# A minibinder at a basic surface of acylphosphatase

The target is a vertebrate acylphosphatase: MLPKHYRSQRVCRSVCERVAACQAFRSTMSSEDLMSVDYEVYGRVQGVFFRKYTQAEGKRLGLVGWVQNTDAGTVQGQLQGPSSKVKEMQEWLQSTGSPQSKIMKAEFKNEKKIQSLDHSTFKIVRP

The starting design is a 65-residue minibinder: QFLPFSRRFQRRLLRYLRRIIRRYNRRRAYREFRRFYRQNGGDDEYYPDVEDIFLYFLRYLRELQ

Computed backbone of the complex, before any changes:
Amino acid sequence: MLPKHYRSQRVCRSVCERVAACQAFRSTMSSEDLMSVDYEVYGRVQGVFFRKYTQAEGKRLGLVGWVQNTDAGTVQGQLQGPSSKVKEMQEWLQSTGSPQSKIMKAEFKNEKKIQSLDHSTFKIVRP
Amino acid sequence: QFLPFSRRFQRRLLRYLRRIIRRYNRRRAYREFRRFYRQNGGDDEYYPDVEDIFLYFLRYLRELQ
Repeated sequence: MLPKHYRSQRVCRSVCERVAACQAFRSTMSSEDLMSVDYEVYGRVQGVFFRKYTQAEGKRLGLVGWVQNTDAGTVQGQLQGPSSKVKEMQEWLQSTGSPQSKIMKAEFKNEKKIQSLDHSTFKIVRP
Repeated sequence: QFLPFSRRFQRRLLRYLRRIIRRYNRRRAYREFRRFYRQNGGDDEYYPDVEDIFLYFLRYLRELQ
């Protein structure tokens, strides 16, 4: 089994060369702060698949968090990820939304730098 | 088509919804609609939140009046 472990170490060296390139890529991306923000979106945002499109856009941007309908007729949730991507998502929530939505406003709270993500994916929360 | 299922299935959902919204409050109407959707081959994996389907059709019925 030592030869297989040694060959795994050689594959590990080839992976290490790729890991060095990935680390350079990660270092470029890690120069950007991780941010967390809570949001609430007002308007025609329920019954227009807003949560589905929010989840899809969040995932497309590499963000994690969650999205939920409220009893008040709004959509709320949390976004976490690289600062530039969080800002892109905030713009999307303010002006774009789902195709059938009509956004009146988006509010943001608890905007802060974080050291690690609190979520593993971007999920739709059901009541 | 905005929804990814047949127009025949959409008409079935609308016909059922029209019937149950006269009998039930919104919360119960949603539960009955969800049950009907799932029993008649609705895809919960593609549309993980059938609530949006319900609310979409509910708005459609209101705007027809």

The site centres on a target loop bearing Arg44, Gln46, Gly47, Val48 and Phe49, followed by Arg51 and Lys52 in a helix. Target Asn69, Gln100, Ile124 and Arg126 lie nearby. The starting binder meets this surface with its third helix and its N-terminal loop.

All structures and binding outcomes described here come from computation, not measurement. Each design is made from the current lead, the best so far, and compared with it.

## 1. Y47W/D52V

Binder Tyr47 and Asp52, in helix 3, both rest against target Phe49, and the aspartate forms a salt bridge with target Arg51. Replacing them with tryptophan and valine is predicted to be deleterious. No reliable complex emerges. Loss of the salt bridge is a plausible cause, although the bulkier indole could also contribute.

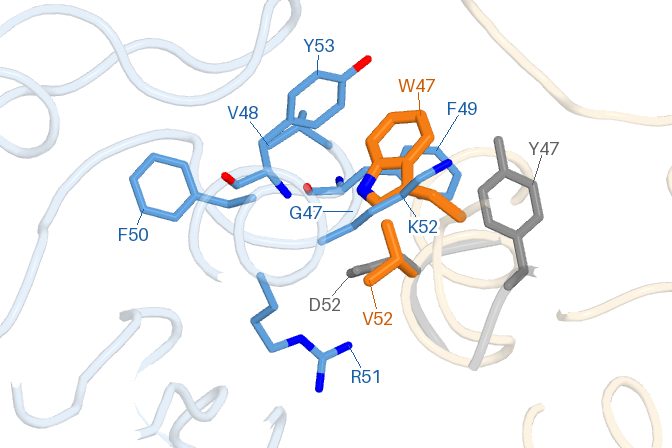
Y47W/D52V laid onto the earlier pose near target Phe49 and Arg51, with old side chains gray, new ones orange and target residues blue. Each close-up shows one of several predicted models, with close polar atoms joined by dashes; some don't hold up in repeat predictions, and the text doesn't count them.

## 2. P48D/I53W/R59S

In binder helix 3, Pro48 grazes target Arg126 and Ile53 contacts target Phe49. Binder Arg59 lies against target Arg44, despite their like charges, and hydrogen-bonds to the backbone of target Gln46.

Together the changes are predicted to be neutral, and none is kept. Binder Asp48 meets target Ile124, Trp53 retains the isoleucine's contact, and Ser59 has no lasting partner. Binder Tyr47 also settles against target Arg126, while binder Asp52 bonds to the backbone of target Phe49. Gains and losses may cancel.

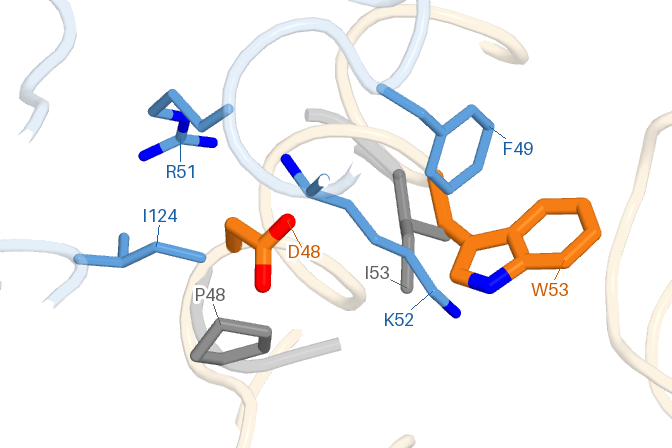
P48D/I53W near target Phe49, Arg51 and Ile124, with the old binder laid onto the new pose.

## 3. F2M/P48A/I53V

Phe2, in the binder's N-terminal loop, touches target Phe49 and Gln100. Binder Pro48 brushes target Arg126, and binder Ile53 meets target Phe49. The design is predicted to bind about as well, so the current lead stays. Met2 and Ala48 make no steady contact, while Val53 still reaches target Phe49. The binder's aromatic ring at position 2 appears dispensable in this combination.

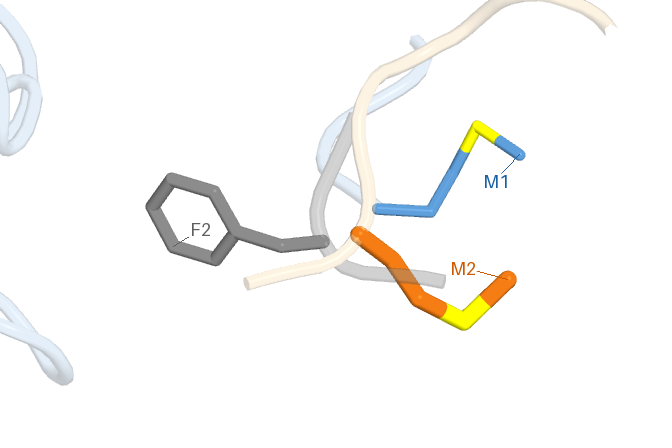
F2M near target Met1, with the old binder laid onto the new pose.

## 4. I53L/Y56V

Binder Ile53 sits against target Phe49, and binder Tyr56, a helical turn later, just reaches target Gly47. With leucine and valine there, the design is less likely to bind, by the model. Its placement is uncertain. Valine's low helix propensity or leucine's different shape might disturb helix 3, but the two effects cannot be separated.

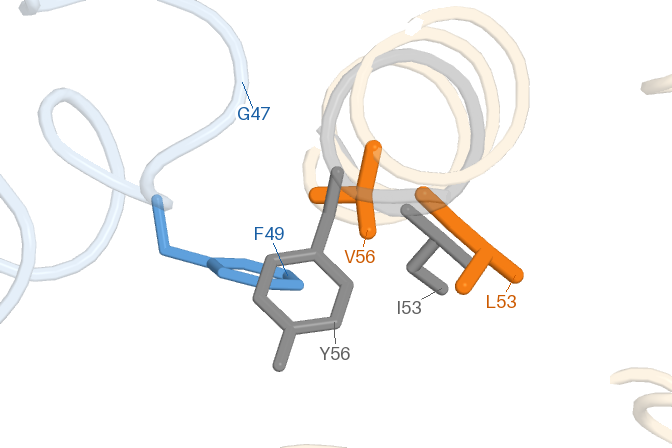
I53L/Y56V beside target Gly47 and Phe49.

## 5. D52R

This change reverses the charge of binder Asp52, which contacts target Phe49 and pairs with target Arg51. The design is predicted to bind worse and has no dependable pose. A long cation probably turns attraction to the target arginine into repulsion. Because the change is made alone, it gives direct evidence that this position matters.

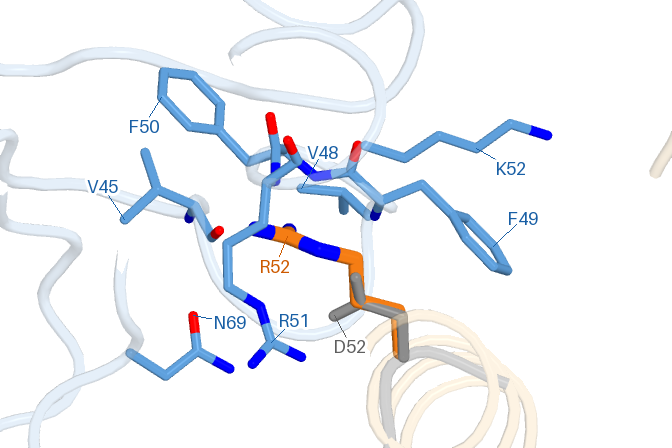
D52R laid onto the earlier pose, near target Phe49, Arg51 and Lys52.

## 6. L55E/R59N

In helix 3, binder Leu55 covers target Gly47, while binder Arg59 meets target Arg44 and the Gln46 backbone. Glutamate and asparagine at these positions are predicted to be deleterious as a pair. The model cannot place the binder with confidence. A carboxylate may be costly to bury against glycine, and asparagine may be too short to keep the backbone hydrogen bond.

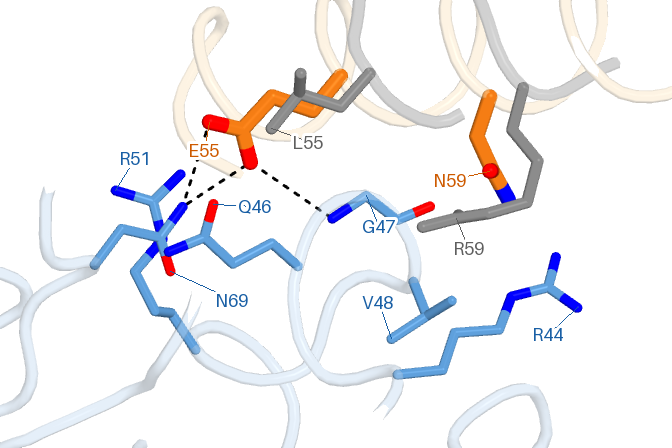
L55E/R59N near target Arg44, Gln46 and Gly47.

## 7. Y46S/D49N

Binder Tyr46, in the loop before helix 3, lightly touches target Lys52, and binder Asp49 forms a salt bridge with target Arg51. By the model, this design is less likely to bind. No clear binding mode is found. Asparagine keeps the size of aspartate but lacks its charge, a likely cost on a basic surface, though removal of the tyrosine ring may matter too.

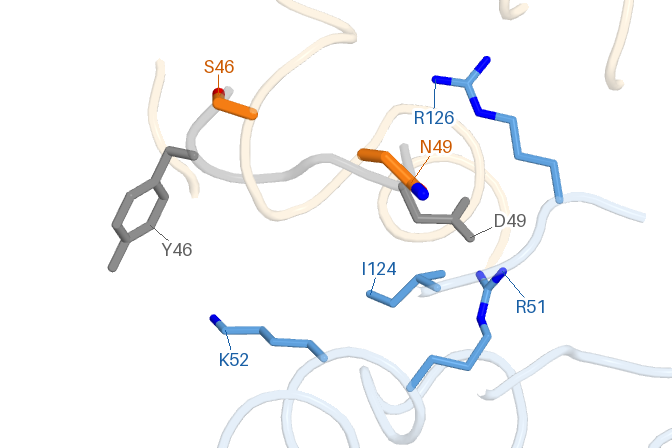
Y46S/D49N near target Arg51, Lys52 and Arg126.

## 8. D49E/D52K/L55N

Binder Asp49 and Asp52 both pair with target Arg51, and binder Leu55 lies over target Gly47. Changing all three is predicted to be deleterious, and the complex is left ill-defined. Lysine at position 52 repeats the charge reversal of design 5 and is the natural suspect, but it is not isolated from the other changes.

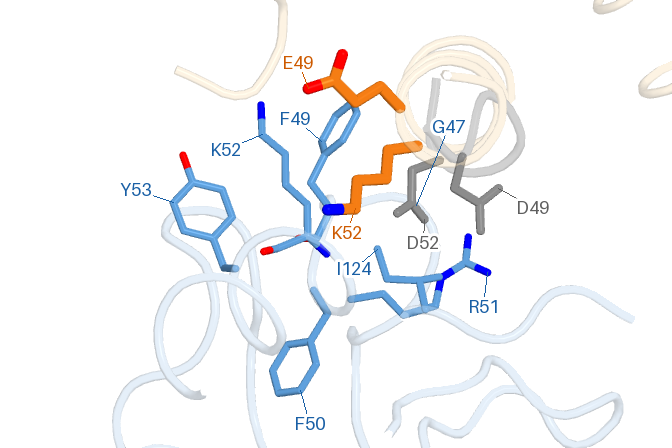
D49E/D52K laid onto the earlier pose, near target Phe49, Arg51 and Lys52.

## 9. P48D

Binder Pro48, near the start of helix 3, makes only glancing contact with target Arg126. Aspartate here is predicted to be beneficial, and this design becomes the current lead.

Binder Asp48 forms a salt bridge with target Arg126, and binder Asp52 gains hydrogen bonds to the backbone of target Val48 and Phe49. The added charge probably complements the basic surface and helps seat the helix. In design 2, the accompanying changes may have masked this benefit.

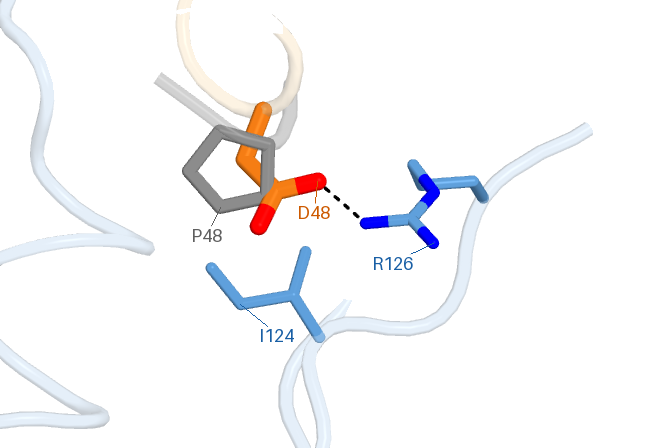
P48D beside target Ile124 and Arg126.

## 10. Y56N

Binder Tyr56, which skims target Gly47, becomes a small amide. The change is predicted to be neutral and is not retained. Asn56 hydrogen-bonds to the backbone of that glycine. Such a bond may do little more than replace those that both groups would make with water.

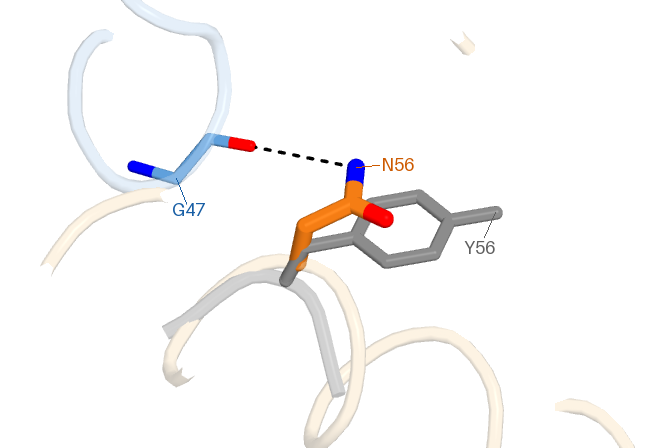
Y56N beside target Gly47.

## 11. F2Y/E51I

In the current lead, Phe2 has no steady target contact, while Glu51 in helix 3 pairs with target Arg51. The design is about equally likely to bind, by the model, and is set aside.

Binder Tyr2 remains unengaged, and Ile51 only brushes target Arg51 and Asn69. Binder Leu3 and Ile53 leave target Phe49, but binder Arg26, Arg27 and Tyr30 reach target Gln46, Asp71 and Asn69, respectively. These contacts may offset the lost salt bridge.

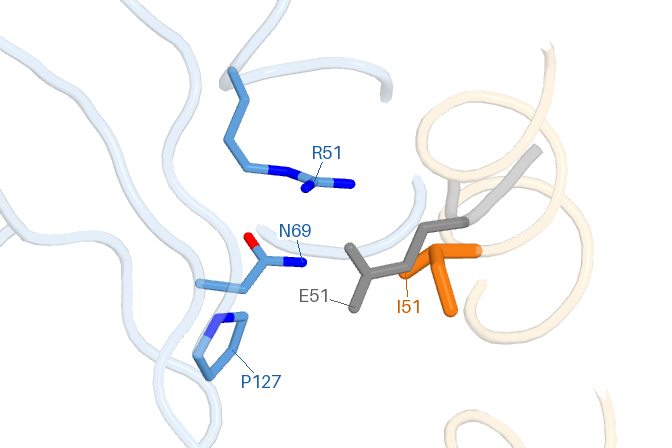
E51I near target Arg51, Asn69 and Pro127.

## 12. F5I/R62E

Neither Phe5 in the binder's N-terminal loop nor Arg62 late in helix 3 touches the target consistently. With isoleucine and glutamate, the design is predicted to bind better, and both changes join P48D in the current lead.

The new residues also lack steady contacts, although binder Pro4 now rests on target Phe49. The effect seems indirect: the loop may shift, or the binder's reduced positive charge may suit the basic site.

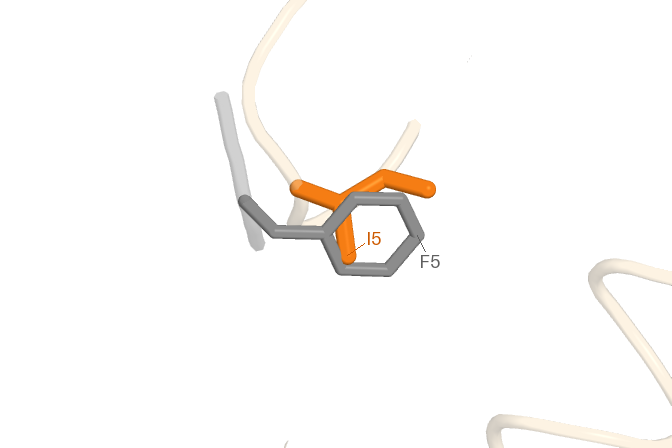
F5I, with no target residue close enough to be drawn.

## 13. Y47L/L55A

Binder Tyr47 now grazes target Arg126, and binder Leu55 lightly touches target Gln46, Gly47 and Asn69. Shrinking both is predicted to be strongly deleterious.

Binder Leu47 has no lasting partner, while Ala55 sits on target Gly47 and binder Phe2 reaches target Lys52. Binder Pro4 and Asp49 lose target Phe49, and binder Arg59 loses its bond to target Gln46. The larger side chains may position the binder in ways their light contacts do not reveal.

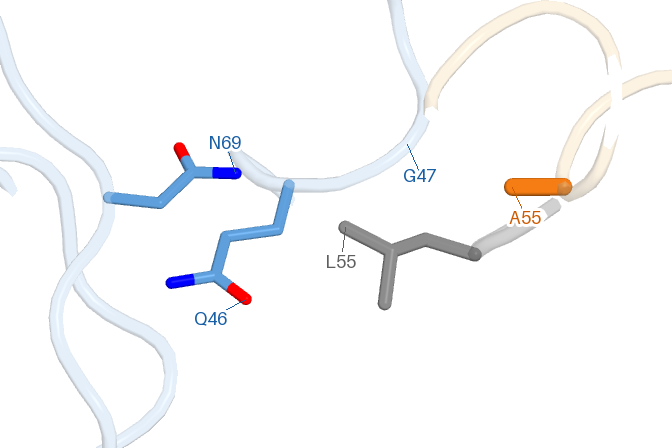
L55A near target Gln46, Gly47 and Asn69.

## 14. D49N/L55W/R59Q

In the current lead, Asp49 contacts target Phe49 and pairs with target Lys52. Binder Leu55 skims the target around Gly47, and binder Arg59 meets target Arg44 and the Gln46 backbone. The design is predicted to bind far worse, with no trustworthy pose. Lost charge, crowding by tryptophan and a lost backbone bond are all possible causes.

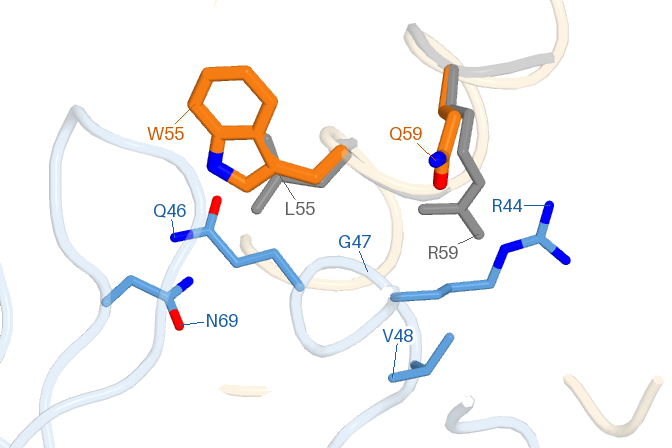
L55W/R59Q laid onto the earlier pose, near target Arg44, Gln46 and Gly47.

## 15. F36Y

Binder Phe36, in helix 2, has no steady contact with the target. Adding a hydroxyl is predicted to be neutral, and the current lead stands. Tyr36 likewise stays off the interface, which probably explains the result. Binder Arg34 approaches the like-charged target Arg126 without evident cost.

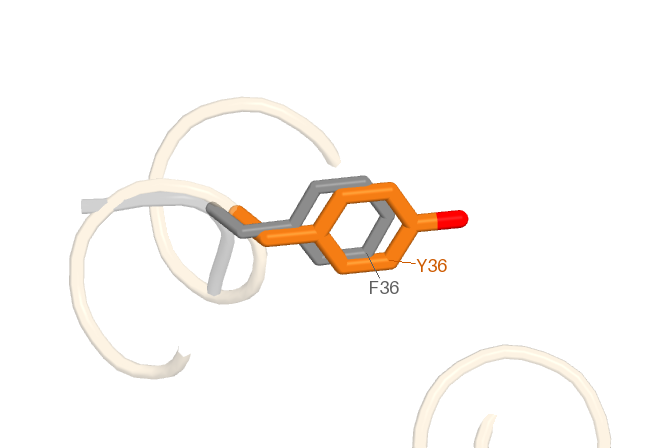
F36Y, with no target residue near enough to appear.

## 16. N25P/Y30F/F36Y

Binder Asn25 lies in a loop, and Tyr30 and Phe36 in helix 2, all without persistent target contacts. The design is more likely to bind, by the model, and becomes the current lead.

The new residues stay clear of the target, yet the interface rearranges. Binder Tyr47 lies against target Arg126, and binder Asp48 leaves that arginine for target Arg51, adding a hydrogen bond through its own backbone. Binder Asp52 loses its bonds to the backbone of target Val48 and Phe49. These contacts do not clearly explain the gain. Proline may stiffen the loop, but only F36Y has been tried alone.

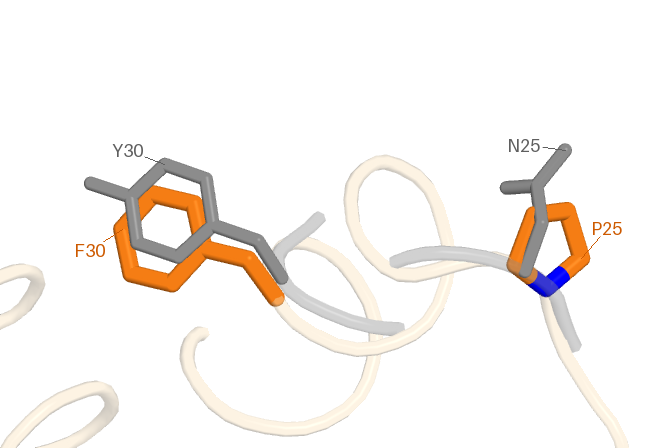
N25P/Y30F, with no target residue close enough to be shown.

## What the target asks of a binder

Design 16 is the best overall and is predicted to bind far better than the start. It carries F5I/N25P/Y30F/F36Y/P48D/R62E: QFLPISRRFQRRLLRYLRRIIRRYPRRRAFREFRRYYRQNGGDDEYYDDVEDIFLYFLRYLEELQ

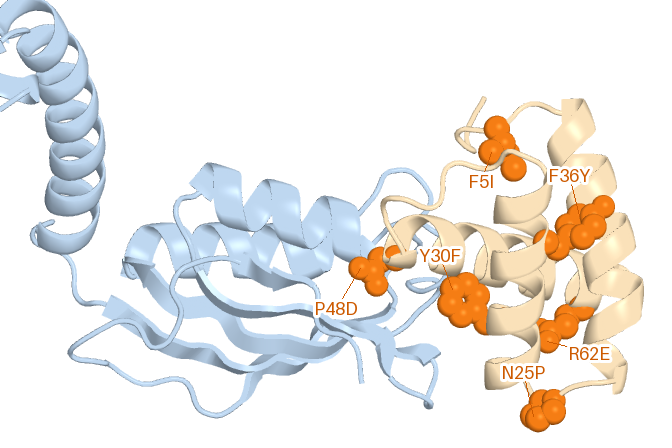
The final complex, with the target pale blue, the binder pale orange and side chains that differ from the start as orange spheres.

The predictions favor an acidic face on binder helix 3. Its Asp48, Glu51 and Asp52 pair with target Arg51, its Asp49 with target Lys52, and its Glu63 with target Arg44. Single changes support aspartate at positions 48 and 52, whereas Glu51 appears replaceable when other contacts form.

Nonpolar cover for target Phe49 comes from binder Phe2 and Leu3, though position 2 tolerates variation. The predictions also favor keeping binder Tyr47 against target Arg126, a medium-sized nonpolar residue at binder position 55, and the long Arg59 reaching the target backbone at Gln46, although this evidence comes from combined changes. Positions outside the interface can help as well.

The predictions disfavor a positive charge at binder position 52 most clearly, along with combinations that neutralize Asp49 or make Leu55 polar, much smaller or much larger.